The surface this binder covers has three parts: a helix with a face rich in alanine and valine, a short charged stretch running into a glycine-rich loop, and an aromatic patch of tryptophan and tyrosines. They belong to our target, a eukaryotic cytochrome b5 heme-binding domain-containing protein.

Here is the target: MTDNLKASAADKLVKTADAVASAPAGDKTELDPPKDTPFTKDELAKYDGKDDKTPIYVGIKGRIYDVSAKRDMYGPGCGYHVFVGKDASRGLGKSSLKPEDAVADYSTLTDEEKKVLDDWEKYFQKRYNIIGRVAE

And here is the starting minibinder, 80 residues in three helices: SEEEKEKEDEFAKDALRGILDLYHALKRGELPLDIAKFLAKVAKKIAEKFLKKVDNKFMKMVYLISLITLELVKKLEAQQ

Structure prediction before any mutation:
Amino acid sequence: MTDNLKASAADKLVKTADAVASAPAGDKTELDPPKDTPFTKDELAKYDGKDDKTPIYVGIKGRIYDVSAKRDMYGPGCGYHVFVGKDASRGLGKSSLKPEDAVADYSTLTDEEKKVLDDWEKYFQKRYNIIGRVAE
Amino acid sequence: SEEEKEKEDEFAKDALRGILDLYHALKRGELPLDIAKFLAKVAKKIAEKFLKKVDNKFMKMVYLISLITLELVKKLEAQQ
Repeated sequence: MTDNLKASAADKLVKTADAVASAPAGDKTELDPPKDTPFTKDELAKYDGKDDKTPIYVGIKGRIYDVSAKRDMYGPGCGYHVFVGKDASRGLGKSSLKPEDAVADYSTLTDEEKKVLDDWEKYFQKRYNIIGRVAE
Repeated sequence: SEEEKEKEDEFAKDALRGILDLYHALKRGELPLDIAKFLAKVAKKIAEKFLKKVDNKFMKMVYLISLITLELVKKLEAQQ
């Protein structure tokens, strides 16, 4: 099979998958104004998506994002669940799924890792509501 | 059972929505390549683990789209 045929097959698969998942391709989600509600670490930990009615929150640089719409990525048993219910700034900057890296203190990141963390922050800000801040 | 299959399909469709959102954001140039690569690799791993246990058409789509996404990342990295 040629590379051109594979590219055409890829386009058809994506179109089929879009129809099956009812996923809005390229739609921009309108976001709420950011909120500054204080959450303790213990309060934040409760928002782990343990069932369909439990919201899913992730903290980045002290801001708390509602990622409940993406249970497919952050829900229980999903690959990014390690970041849920906490400020996981270090792990995001390091691109690490290790539980010991899912901590707020990102002071030990290299400059390159801080750039990755900044990219994550900007990505979340474009897609998810900011519902509060971590209050220590 | 039919209830178990329905729950598996729901999980797989959620994963499919996630990788599709990732792919489209990447194609629009709205996603840094390092983030796209990381997320797509994780989606691929999830699909591989799931498919070892359960044959599911939606999760097969997740796997294939994760590969397509990683190829797009590779292409875009070569252009930098």

Every structure and every shift in binding you will meet is computed, and none has been checked by experiment. Each step makes one or two swaps in the incumbent, the best design so far.

We begin with F11E+I35V. Binder F11 rests on target C78, and binder I35 lies against target D119, W120 and Y123. The pair makes the binder's predicted binding worse, so the start remains the incumbent. The variant cannot be placed reliably on the target. Both swaps remove nonpolar surface, which may be the cost, but we cannot divide the blame.

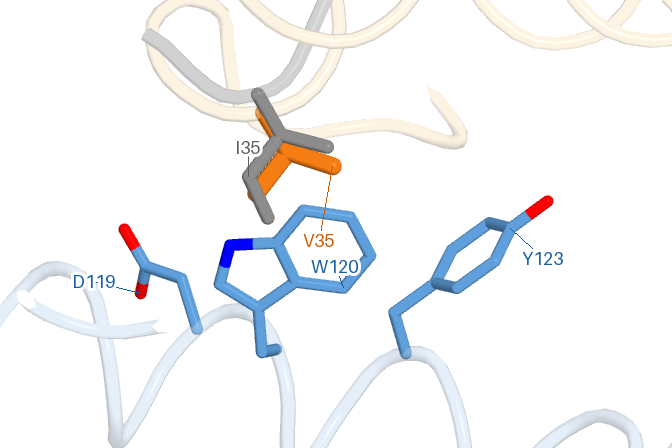
I35V beside target D119, W120 and Y123, with the old side chain gray, the new one orange and target residues blue. The close-ups each come from a single predicted structure, whose polar contacts are dashed; the text goes by what most predictions agree on, which may be fewer bonds.

Next comes A15L, at an alanine that only grazes target D72. With it in place, modelled binding is weaker than the incumbent's. There is no trustworthy arrangement to inspect, though one possibility is that this spot on the first helix has little room for a larger side chain.

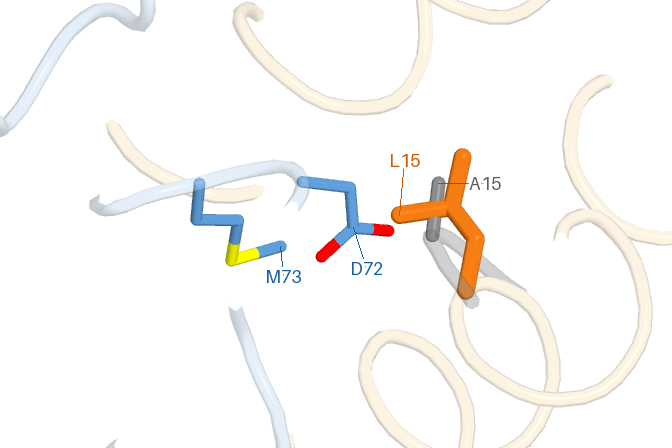
A15L with target D72 and M73.

Now consider D14E+L16P. Binder D14 touches target D72, while binder L16 covers target A17 and A21. Predicted binding is diminished, and the variant's placement is uncertain. Proline lacks the backbone hydrogen a helix uses for bonding, so it is the natural suspect, although it is not tested alone.

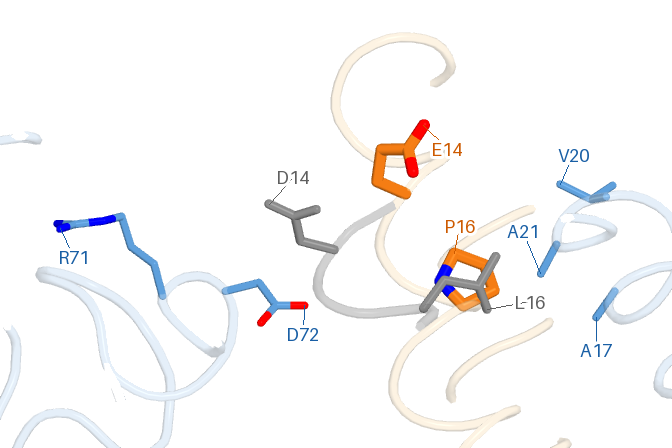
D14E+L16P near target A17, V20, A21, R71 and D72.

L39M takes us to the second helix, where the leucine contacts target M73, Y80 and W120 and makes a backbone hydrogen bond to Y80. This swap is predicted to make the design bind far better, and it becomes the incumbent. The methionine lies against target Y80, W120 and now Y123. Its flexible, unbranched chain and polarizable sulfur probably fit among these rings better than a forked leucine does.

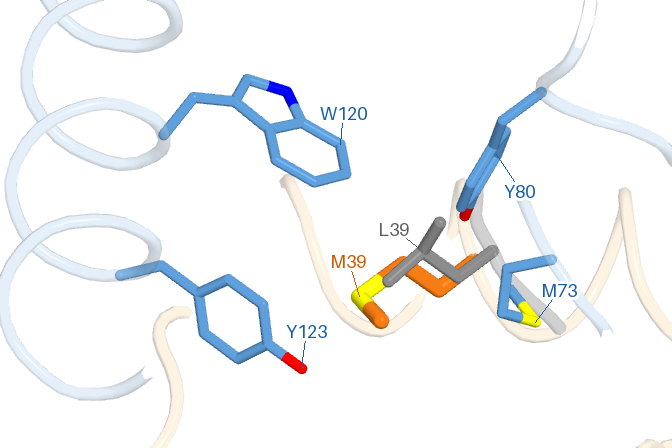
L39M among target M73, Y80, W120 and Y123.

From there we try F38Q+I68L. Binder F38 nestles among target Y80, S95, L97 and W120, and binder I68 meets target A10. With both swaps, computed binding is far weaker than the incumbent's. No dependable complex emerges. Putting a polar amide where a ring fills a largely hydrophobic site seems the likelier cause, but the leucine could contribute.

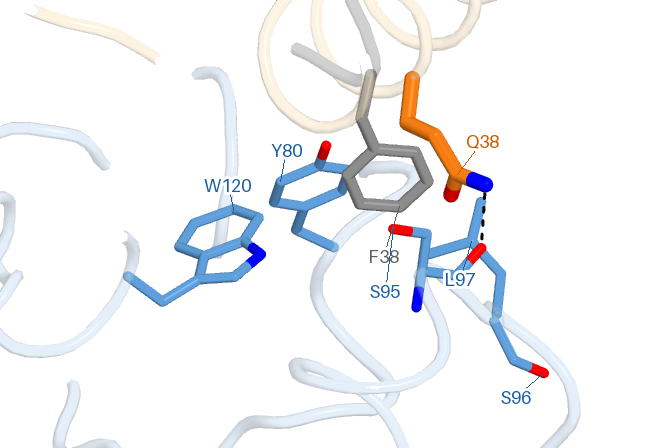
F38Q with target Y80, S95, L97 and W120.

The next step examines L20M+M61Q. Binder L20 sits on target A17 and D18, and binder M61 also reaches that A17. Predicted binding falls sharply. The new methionine contacts target V14 and A17, while the glutamine only skims target T16, A17 and V20. This face of the target helix may need close nonpolar cover, which the pair supplies less well.

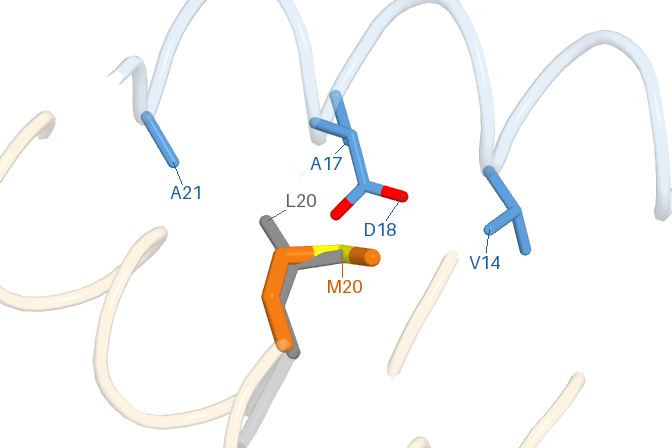
L20M facing target V14, A17, D18 and A21.

In A15V+H24K, we change the alanine that brushes target D72 and a histidine that hydrogen-bonds to target D18. Together they make modelled binding far worse. The lysine forms a salt bridge with target D18, but the valine finds no lasting contact, and binder M39 loses target Y80. Bulk at position 15 may again be the trouble. Notice that a new salt bridge does not guarantee a better design.

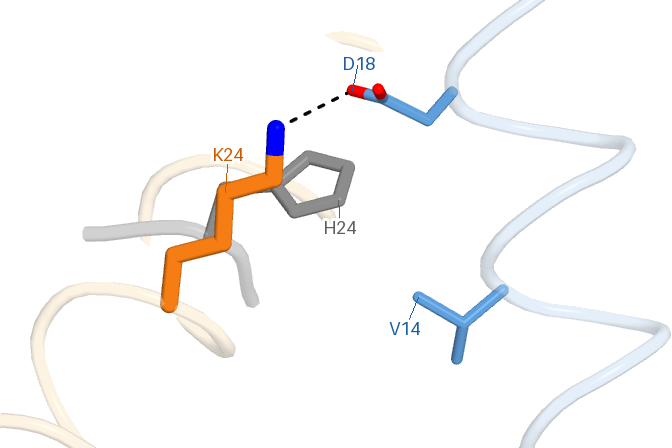
H24K beside target V14 and D18.

Now take D34H+I35M. Binder D34 touches target V116 and sits near the like-charged target D119, while binder I35 leans on target W120 and Y123. With these swaps, expected binding is about the same, and the incumbent stays. The histidine hydrogen-bonds to target D119 and the methionine also reaches it, but binder M39 loses target Y80. Gains and losses may simply cancel.

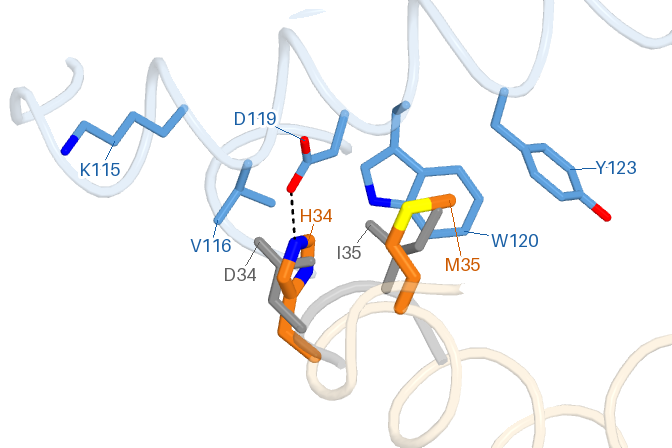
D34H+I35M with target V116, D119, W120 and Y123.

Here is I35Y alone, replacing that same isoleucine on target W120 and Y123. Predicted binding is greatly diminished. We have no reliable geometry for the tyrosine, but a large, rigid ring plausibly cannot settle against the target's own rings as an aliphatic chain can.

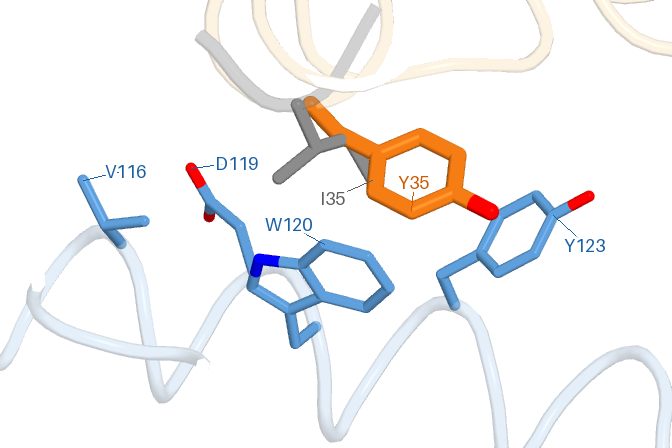
I35Y near target V116, D119, W120 and Y123.

D21P+H24Q changes an aspartate with no steady partner in the incumbent, along with the histidine bonded to target D18. The pair makes computed binding far worse. The proline has no steady partner either, and the glutamine only brushes target V14 and D18. A proline may distort the first helix, though its effect cannot be separated from the lost hydrogen bond.

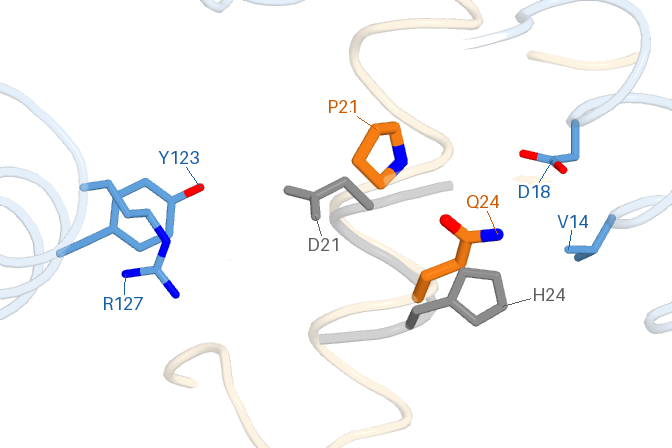
D21P+H24Q with target V14, D18, Y123 and R127.

With F11Y+F38A we return to two phenylalanines, binder F11 on target C78 and binder F38 among target Y80, S95, L97 and W120. Predicted binding is far weaker than the incumbent's, with no convincing placement. Alanine would leave the site of binder F38 mostly empty. Both variants lacking that ring fare badly, which is suggestive, although each carries a second swap.

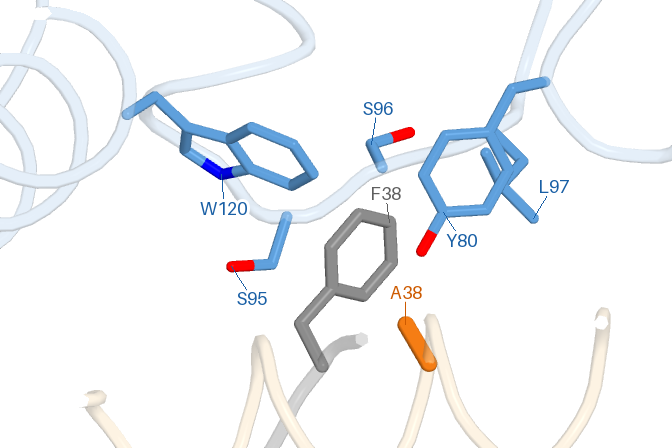
F38A with target Y80, S95, L97 and W120.

Next we examine I35M+I46D. Binder I35 contacts target W120 and Y123, and binder I46 lies over target G79 in the loop. Modelled binding is greatly enhanced, and both swaps enter the incumbent. The methionine keeps both rings and adds target D119. The aspartate touches target C78 and hydrogen-bonds to the backbone of target G79, while binder F11 and A15 settle against target D72.

A glycine leaves its backbone accessible, so a short hydrogen-bond acceptor may suit it better than isoleucine. The earlier tie involving I35M also points toward the aspartate, but neither swap is isolated.

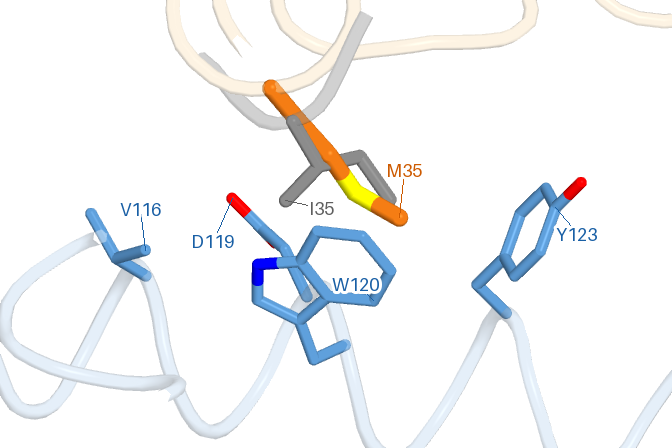
I35M against target V116, D119, W120 and Y123.

On that background comes G18S+D34H. Binder G18 scarcely reaches target K70, and binder D34 now has no stable contact. The pair makes predicted binding better, and both swaps are carried forward. The serine hydrogen-bonds to target K70 and D72 and touches target M73. The histidine meets target V116 and hydrogen-bonds to target D119. Each apparently puts an underused position to work, though their shares are unknown, and D34H also appeared in that tie.

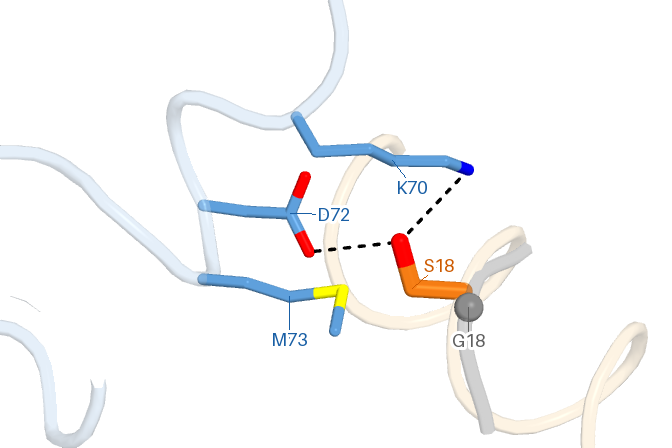
G18S beside target K70, D72 and M73.

Then we have H24R+I65W, at the histidine bonded to target D18 and an isoleucine resting on target L13. With these in place, computed binding roughly matches that of the incumbent, which stays. The arginine forms a salt bridge with target D18, and the tryptophan spans target L13 and V14. However, binder L64 loses target L13 and binder I68 loses target A10, so the larger residues may just trade one contact for another.

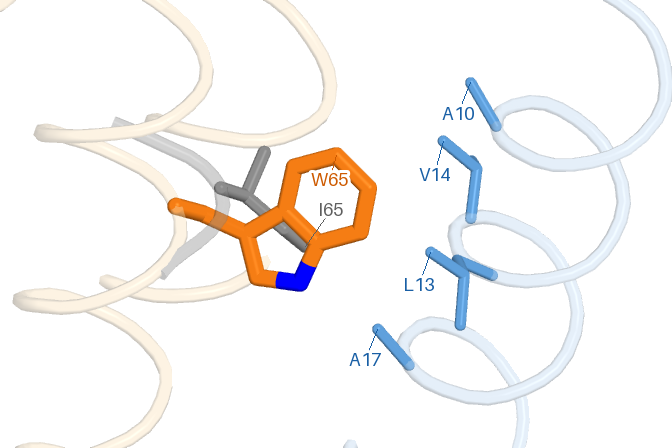
I65W facing target A10, L13, V14 and A17.

Consider H24T+V42K. The histidine again starts on target D18, and binder V42 sits against target G79 and Y80. Expected binding drops steeply. The threonine touches target A21 instead, and the lysine lies along target G79, Y80 and L97. The whole binder shifts, and its R17 loses a hydrogen bond to the backbone of target A21. A charge in those mostly nonpolar surroundings could be responsible, as could the shorter residue at 24.

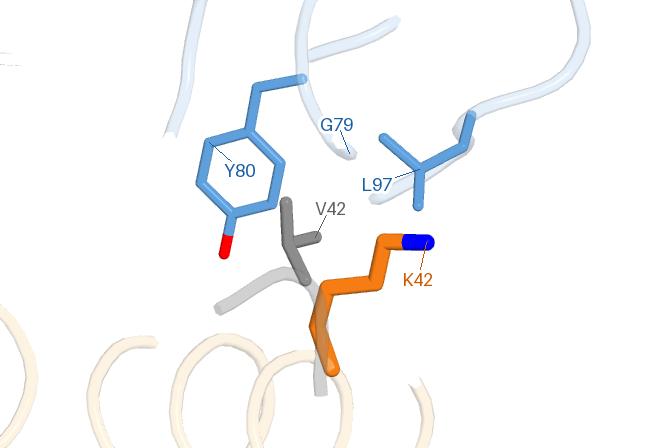
V42K with target G79, Y80 and L97.

H24N+E71Y replaces the histidine on target D18 and a glutamate that forms a salt bridge with target K6. The swaps make essentially no difference to predicted binding, and the incumbent stays. The asparagine holds no steady contact, and the tyrosine just grazes target D3. Both polar links therefore look dispensable, perhaps because water competes for them.

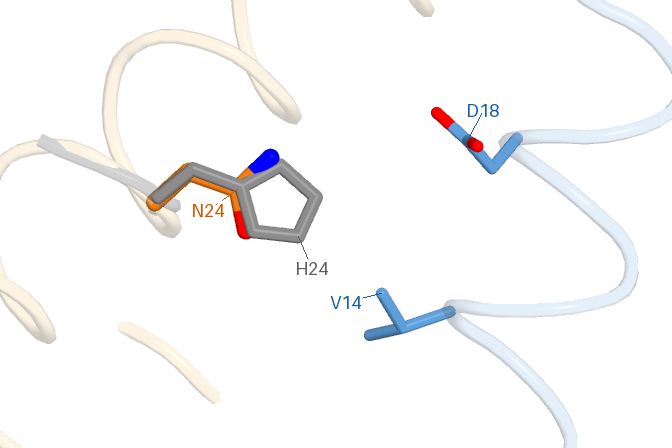
H24N near target V14 and D18.

The top-ranked design carries G18S+D34H+I35M+L39M+I46D and is predicted to bind far better than the start, with a confidently modelled interface.

Here is its sequence: SEEEKEKEDEFAKDALRSILDLYHALKRGELPLHMAKFMAKVAKKDAEKFLKKVDNKFMKMVYLISLITLELVKKLEAQQ

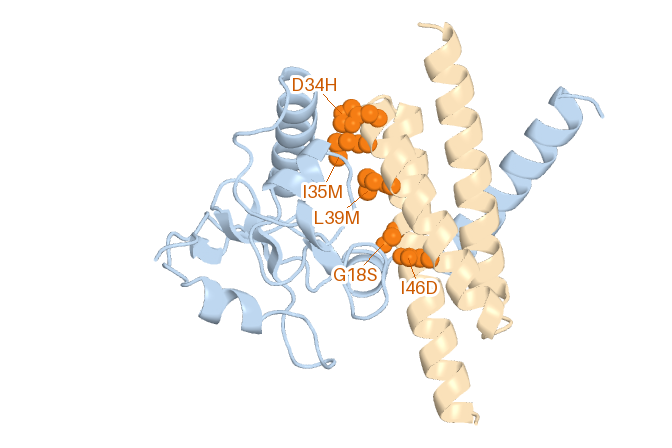
The whole final complex, with the target pale blue, the binder pale orange and side chains that differ from the start as orange spheres.

So what does this target want? At its aromatic patch, the predictions favor flexible hydrophobic side chains. Methionine at binder position 39 has the clearest support, methionine also fits at 35, and the phenylalanine at 38 appears worth keeping. Around that core they favor polar partners, each supported only as part of a pair: aspartate at binder 46 for the backbone of target G79, serine at binder 18 for target K70 and D72, and histidine at binder 34 for target D119. Along the target's alanine-rich helix, the favored design keeps nonpolar cover from binder L16, L20, M61 and I65, while binder 24 and 71 tolerate some change.

The predictions argue against tyrosine at binder 35 and extra bulk at 15. More tentatively, because these swaps came with others, they disfavor proline in the first helix, glutamine at 61, lysine at 42 and removing the ring at 38.